User: The target is the bacterial UPF0225 protein A3738_04075: MNPSCPCGSDCSYEQCCGAIHSGRREAQTAEQLMRSRYSAFVKNDLDYLVHSWHPSHRPNDLKLEETNWIGLKIIETRLGQKDDEEGWVHFVARYKVNGKAEKIVENSHFSRIDGRWVYVEAQSND
The starting nanobody, numbered sequentially along its chain, is: EVQLVESGGGLVQAGGSLRLSCVASGIISSNSAMAWYRQPPGNERDWVATIRRDYTKYADSVKGRFTVSRDNAKNTLYLQMNSLEPEDTATYYCWDRRNDIWGQGTLVTVSS

The predicted pose of the binder on its target:
């Protein structure tokens, strides 16, 4: 049985973010990388978050808190296509605290390092 | 700093078996994903198998024939290859996902 991908794509985890997590496929766009990182938060895969973070911006002691994630919505993207060197993904990620829905809204910057998409940092606007 | 060294490649007849090893020079936790890839002569590198504490995954072309395993005490990743076929001929590489570190590869040649 192939469970649905947490990122909200129409494919199974195995064929979507799971393939990226295992190294079977690489994220080809900034949006795909963002979705893979969201799914890694859901799966508590700290090692993948380290792998997919720009080394110059990554926290030295990254830790994951267990969070009840309930959905991801991509609002828009700027650049971040197969031939781009940078991209921005504006998204809403929702989670629950004490039965109440909460959200994170972020415009995330992504870039390539040695041909591979990585997360750089959250942009400070809005 | 982690370095990876593959070994165990060689010439084997079709239908045969071979076991590859990948020894890491640094400490690798059981939570690190590690993988095998292969590059057939004149072709791109293809994913073969991945192992992490909570899963193993295999390319369709090797399911049922290859088994990936690791021995954390020896800091070693293994690939057991059974029922080998000429199309399995390739240089096999070990990969550590966390550090994006590759070994130098070990050549496997499967004769008909």
């Amino acid at each position: 049985m192939n469970p649905s991908c947490p990122c909200g794509s129409d494919c199974s985890y195995e064929q979507c973010c799971g393939a990226i997590h295992s190294g079977r496929r690489e994220a080809q766009t900034a949006e795909q990388l963002m979705r893979s990182r969201y799914s890694a938060f859901v799966k508590n895969d700290l090692d993948y978050l380290v792998h997919s973070w720009h080394p110059s911006h990554r926290p030295n002691d990254l830790k994951l808190e267990e969070t009840n994630w309930i959905g991801l919505k991509i609002i828009e993207t700027r650049l971040g296509q197969k031939d781009d060197e940078e991209g921005w993904v504006h998204f809403v990620a929702r989670y629950k605290v004490n039965g109440k829905a909460e959200k994170i809204v972020e415009n995330s910057h992504f870039s390539r390092i040695d041909g591979r998409w990585v997360y750089v940092e959250a942009q400070s606007n809005d | 700093e982690v370095q990876l060294v593959e070994s165990g490649g060689g010439l084997v007849q079709a239908g045969g078996s071979l076991r590859l090893s990948c020894v890491a020079s640094g400490i690798i936790s059981s939570n690190s994903a590690m993988a095998w890839y292969r590059q057939p002569p004149g072709n791109e590198r293809d994913w073969v198998a991945t192992i992490r504490r909570d899963y193993t995954k295999y390319a369709d072309s090797v399911k049922g024939r290859f088994t990936v395993s690791r021995d954390n005490a020896k800091n070693t990743l293994y690939l057991q290859m059974n029922s080998l076929e000429p199309e399995d001929t390739a240089t096999y590489y070990c990969w550590d996902r966390r550090n994006d570190i590759w070994g130098q590869g070990t050549l496997v040649t499967v004769s008909s």

Reply: All structures and binding effects discussed here are computed predictions, not measurements.

User: In the first trial, are the binder substitutions S32F, Y55N, R97N and R98K predicted to improve on the start?

Reply: No, they are a large step backward, with no reliable pose. In CDR3, R97 had hydrogen-bonded to the target's H21 and H51, paired with D45 and rested against Y48, while R98 paired with the target's D47. Asparagine lacks arginine's reach and charge, a plausible cause, though not an isolated one.

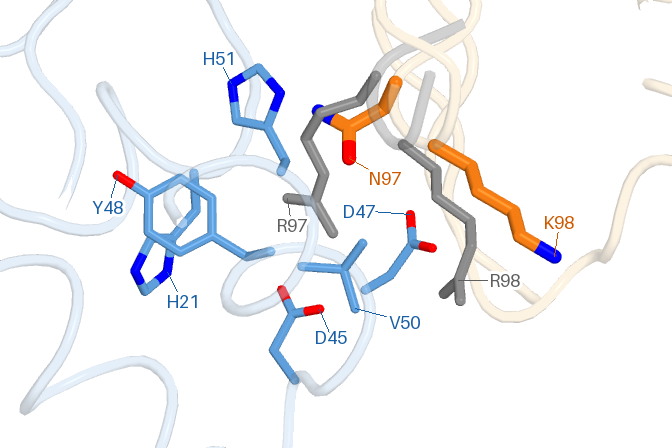
R97N and R98K on the earlier pose near target H21, D45, D47 and H51, with old side chains gray, new ones orange and target residues blue. Here and below, any dashes link polar atoms that lie close in one sampled model; the text goes by what most predictions agree on, which may be fewer bonds.

User: Does the model have the binder binding better with A33V, R52K, D54Y and K57Y?

Reply: No, far worse, and it cannot place the binder with confidence. Two CDR2 salt bridges are at stake: R52 with the target's D45, and K57 with its E14. Lysine keeps the charge at 52, whereas tyrosine removes it at 57.

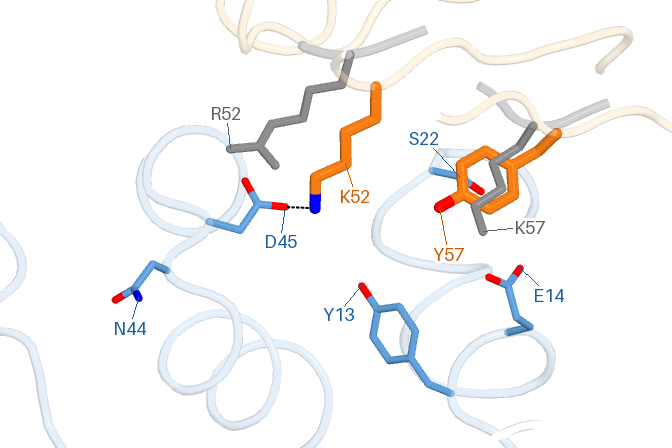
K57Y and R52K near target E14, S22 and D45.

User: Does K57Y alone reduce predicted binding?

Reply: Yes, it reduces it. The tyrosine leans against the target's S22 but gives up the salt bridge to E14, and binder R98 loses touch with the target's V50. A ring seems a poor trade for a polar contact here.

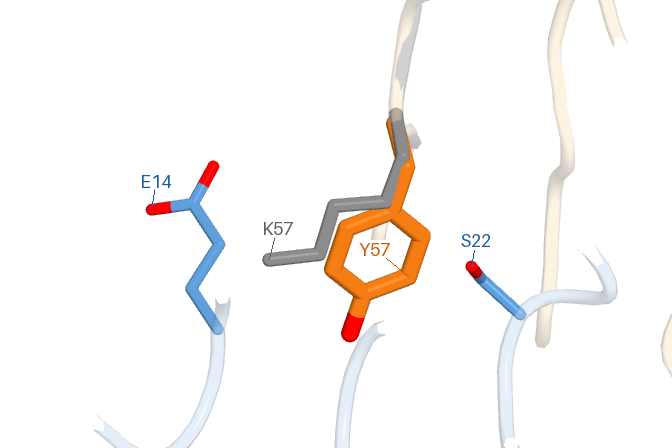
K57Y beside target E14 and S22.

User: Briefly, how does K57E change predicted binding?

Reply: It boosts it, and this variant becomes the current lead. Glutamate also gives up the target's E14, but hydrogen-bonds to its S22 and forms a salt bridge with its R24. Charged neighbors of both signs are within reach, and the new polar pairings apparently suit the position better, even though binder W47 loses contact with the target's G23.

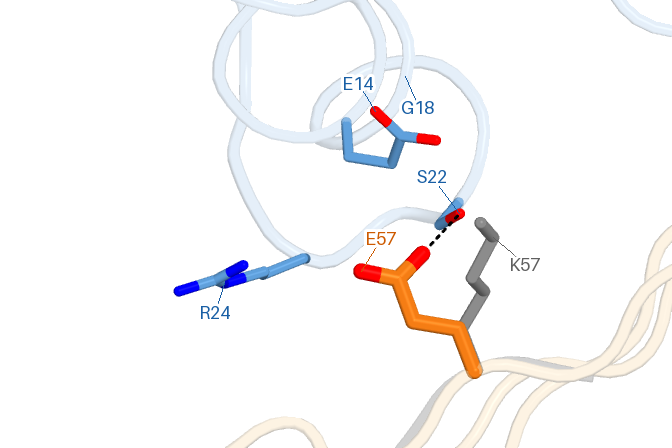
K57E among target E14, G18, S22 and R24.

User: Are A33K, R52Y, R97Y and D100G predicted to improve on the current lead?

Reply: No, they are a step backward, and the pose shifts. K33 takes over two of R97's roles, bonding to the target's H21 backbone and D45, while Y97 reaches its S22 and H51. However, Y52 only rests against the target's D45, G100 drops the salt bridge to its R116, and binder Y37 and W95 let go of its G23. The gains seem not to cover the losses.

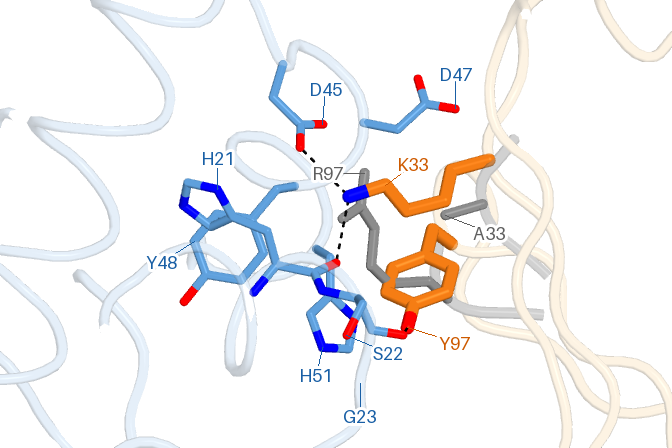
R97Y and A33K near target H21, S22, D45, D47 and H51.

User: Is binding predicted to be better with A35D, T50Q, W95Y and R97K?

Reply: No, far worse, with no dependable pose. Binder T50 had hydrogen-bonded to the backbone of the target's S22, and W95 had covered its G23. Such close backbone contacts may tolerate little reshaping, and lysine cannot copy R97's spread of hydrogen bonds.

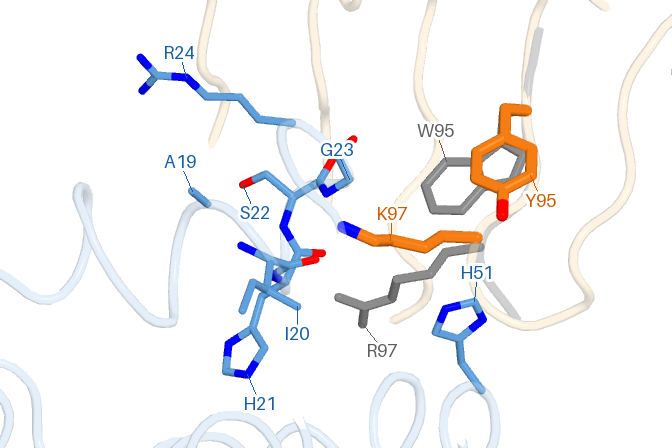
R97K and W95Y on the earlier pose near target H21, S22, G23 and H51.

User: Do A33D, T50L, R97K and D100V reduce predicted binding?

Reply: Yes, sharply, and the placement is uncertain. Leucine removes the hydroxyl of binder T50, valine cannot pair with the target's R116, and D33 brings an acid near its D47. Any of these, or losing R97 again, could be responsible.

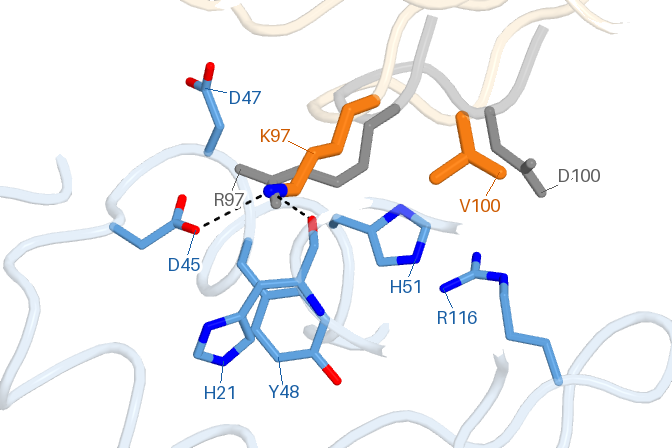
R97K and D100V near target H21, D45, H51 and R116.

User: What do A33L, R53K, D54Y and E57L do to predicted binding?

Reply: They erode it severely, leaving no credible pose. Of the replaced residues, only E57 had firm contacts, with the target's S22 and R24, and leucine can make neither polar bond. Added bulk at binder position 33, near the target's D47, may also matter.

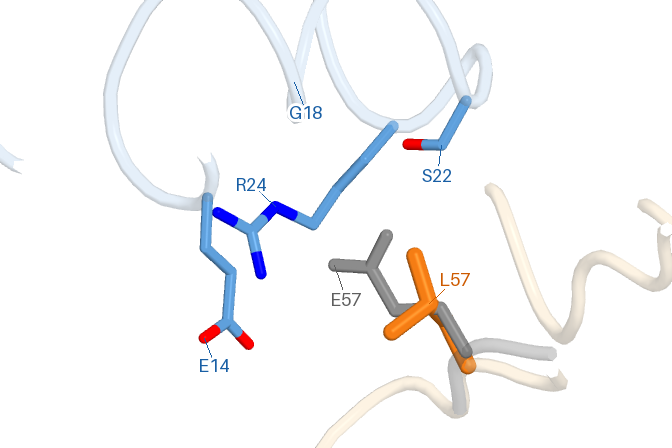
E57L near target E14, S22 and R24.

User: Is the variant with S32N, A35Q, R98I and D100S a predicted improvement on the current lead?

Reply: No, it is a large step backward, and no pose is convincing. It removes the CDR3 salt bridges to the target's D47 and R116, but also puts a long glutamine where binder A35 just grazed the target's S22. Crowding is as possible as lost charge.

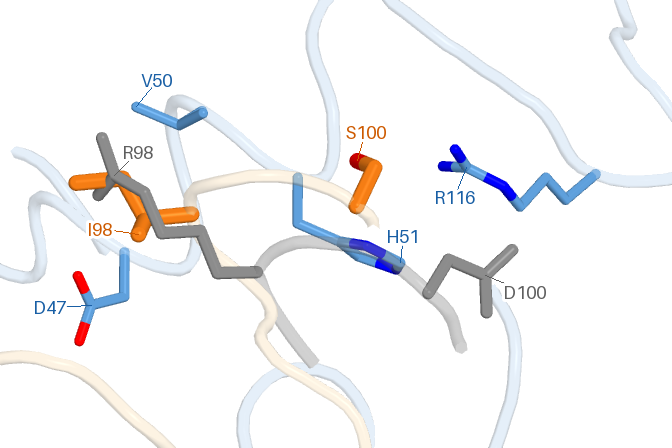
R98I and D100S near target D47, V50, H51 and R116.

User: Should the binder bind better with S32I, R52L, Y55L and R97S, according to the model?

Reply: No, far worse, without a trustworthy pose. Both arginines that paired with the target's D45 disappear, along with R52's hydrogen bond to its Y13. Serine is probably too short to span the target's H21, Y48 and H51 as R97 did.

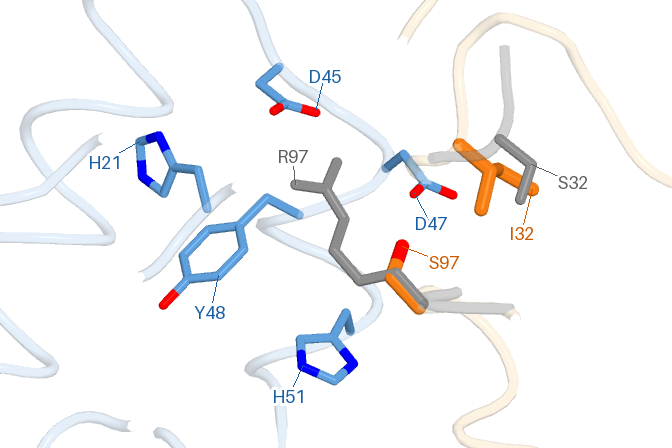
R97S and S32I on the earlier pose near target H21, D45, D47 and Y48.

User: Do R53K, Y55L, R98A and D100N reduce predicted binding?

Reply: No, they increase it, and all four pass into the current lead. K53 and L55 make no lasting target contact, A98 only brushes the target's D47, and N100 stays against its H51. Salt bridges vanish at binder positions 98 and 100, and also at 52 and 57. The contacts do not explain the gain, but those pairings appear dispensable.

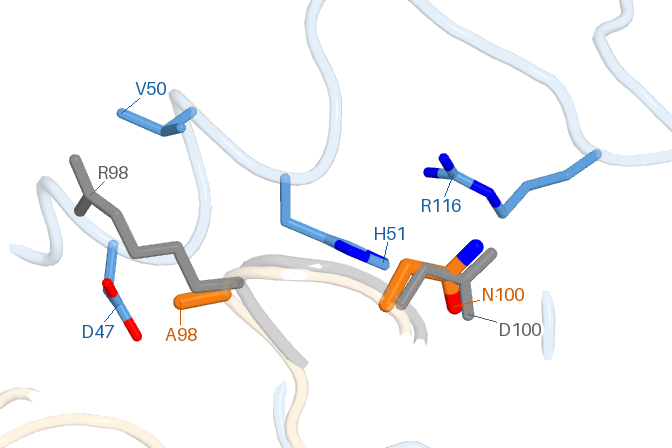
R98A and D100N near target D47, V50, H51 and R116.

User: How do S30A, S32A, R52Q and N99G change predicted binding?

Reply: They boost it, and the current lead now carries them too. Q52 hydrogen-bonds to the target's D45, where R52 had most recently bonded to its Y13 and S22. The other three contact little or nothing, but binder A33 gains a backbone hydrogen bond to the target's D47, and W95 meets its H51. Smaller side chains may let the loops settle closer, despite bringing binder D96 near the like-charged D47. No single substitution can be credited.

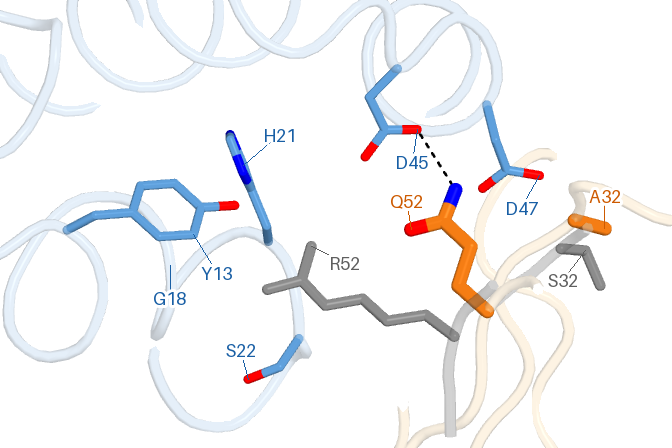
R52Q and S32A near target Y13, S22, D45 and D47.

User: Are A33L, Y58W, R97E and N100T predicted to improve on the current lead?

Reply: No, they are a large step backward, with no reliable placement. Binder R97 now pairs with both D45 and D47 on the target, so glutamate would probably turn attraction into repulsion. Leucine might also disturb A33's backbone bond.

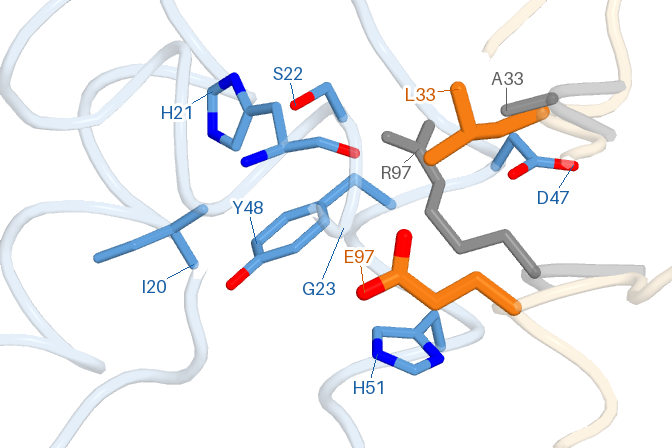
R97E and A33L on the earlier pose near target H21, D47, Y48 and H51.

User: Is predicted binding better with A33R, Q52N, A98R and N100Y?

Reply: No, far worse, and the pose is unresolved. Asparagine may fall short of the target's D45, while three larger side chains arrive where the binder already met the target's D47, V50, H51 and R116. Crowding is plausible but unproven.

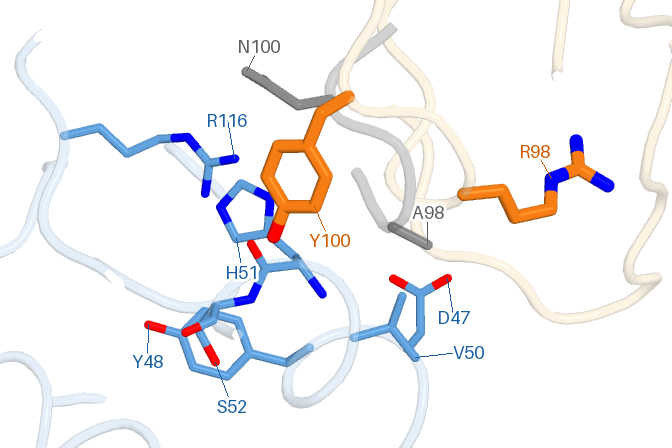
N100Y and A98R on the earlier pose near target D47, V50, H51 and R116.

User: Do A32Y, A33G, R97Y and A98G reduce predicted binding?

Reply: Yes, greatly, and no pose can be trusted. Tyrosine at 97 cannot form salt bridges with the target's D45 and D47, and this time no K33 stands in. G98 also lacks the methyl group that touched the target's V50.

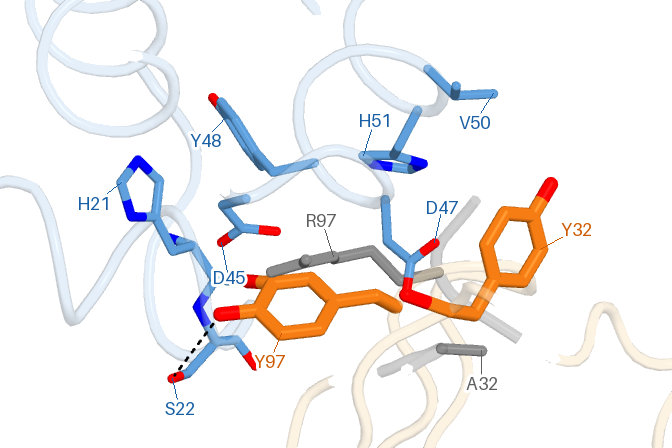
R97Y and A32Y near target H21, D45, D47 and H51.

User: What is the predicted effect of N31E, E57L, W95T and A98H?

Reply: They erode binding badly, although a pose does emerge. L57 nestles against the target's Y13, E14, G18 and S22, and H98 hydrogen-bonds to its D47 and H51. Yet T95 loses the tryptophan's contact with the target's G23 and H51, E31 makes no lasting contact, and the hydrogen bonds from binder A33, Q52 and E57 disappear. New contacts seemingly cannot replace that set.

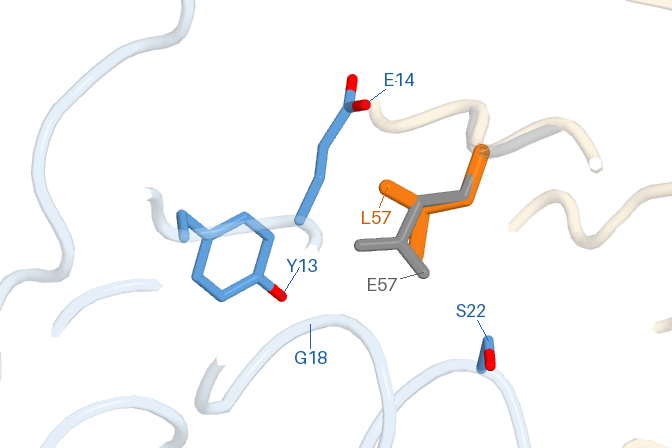
E57L near target Y13, E14, G18 and S22, with the old binder laid onto the new pose.

User: Are N31F, E57L, A98V and N100L a predicted improvement on the current lead?

Reply: No, they are a large step backward, and the binder's position is uncertain. All four add hydrophobic groups along a largely polar surface. L57 cannot keep the hydrogen bond to the target's S22, and L100 may be ill suited to its H51 and R116.

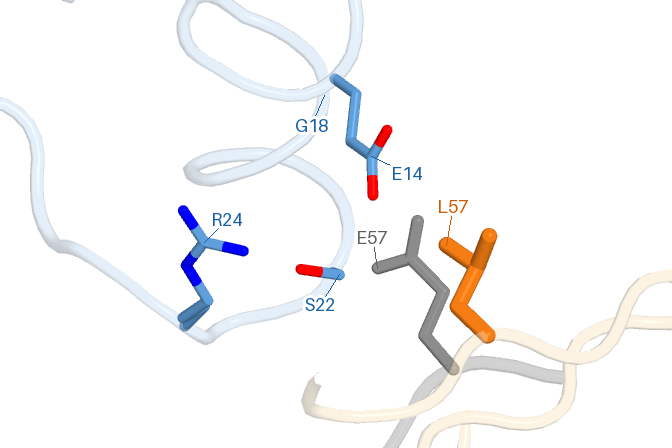
E57L near target E14, G18, S22 and R24.

User: Is the binder predicted to bind better with L55D?

Reply: No, about the same. Neither leucine nor aspartate at this CDR2 position keeps contact with the target, which probably explains the indifference. The current lead retains L55.

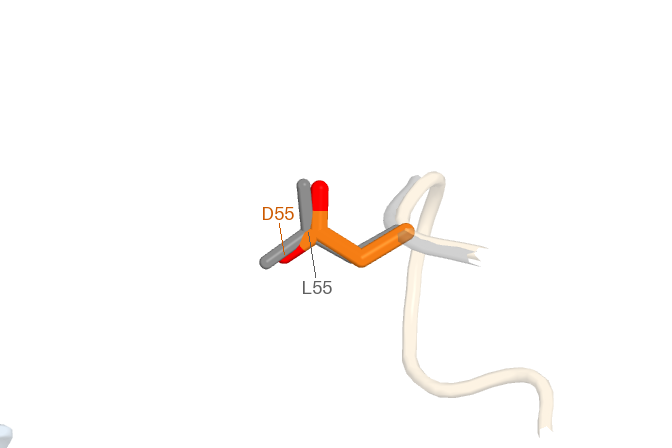
L55D, with no target residue close enough to be drawn.

User: Does A98R reduce predicted binding?

Reply: No, binding holds about level, so A98 stays. Arginine keeps contact with the target's V50 and restores the salt bridge to its D47. Meanwhile, binder A33 loses its backbone bond to D47 and R97 no longer rests against it, so the changes may cancel.

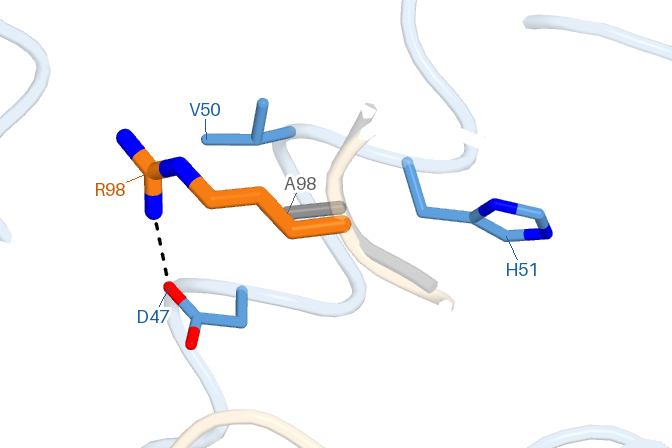
A98R beside target D47, V50 and H51.

User: Which design is best overall, and what does this target want from a binder?

Reply: The best carries S30A, S32A, R52Q, R53K, Y55L, K57E, R98A, N99G and D100N. It is predicted to bind far better than the start, with a confidently modelled interface: EVQLVESGGGLVQAGGSLRLSCVASGIISANAAMAWYRQPPGNERDWVATIQKDLTEYADSVKGRFTVSRDNAKNTLYLQMNSLEPEDTATYYCWDRAGNIWGQGTLVTVSS

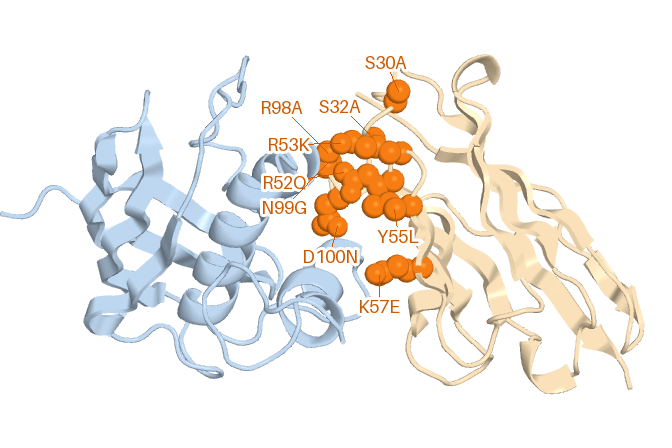
The final complex, with the target pale blue, the binder pale orange and side chains that differ from the start as orange spheres.

The predictions favor arginine at binder position 97, linking the target's H21, D45, D47, Y48 and H51. Every variant replacing it fared worse, though always with other substitutions. They also favor keeping binder Y37, W47, T50 and W95, whose rings and hydrogen bonds hold the target's S22 to R24 stretch.

Around that core, the favored design uses neutral polar side chains: Q52 for the target's D45, and N100 against its H51 and R116. Glutamate at 57, bonding to the target's S22, is the only substitution predicted to help on its own. Alanine suits binder positions 32 and 33 near the target's D47, while 98 accepts alanine or arginine and 55 accepts leucine or aspartate.

The predictions argue against tyrosine at 57 and, less directly, against leucine there, bulk at 32, 33 or 35, and a smaller residue at 95. An added salt bridge does not by itself ensure better predicted binding.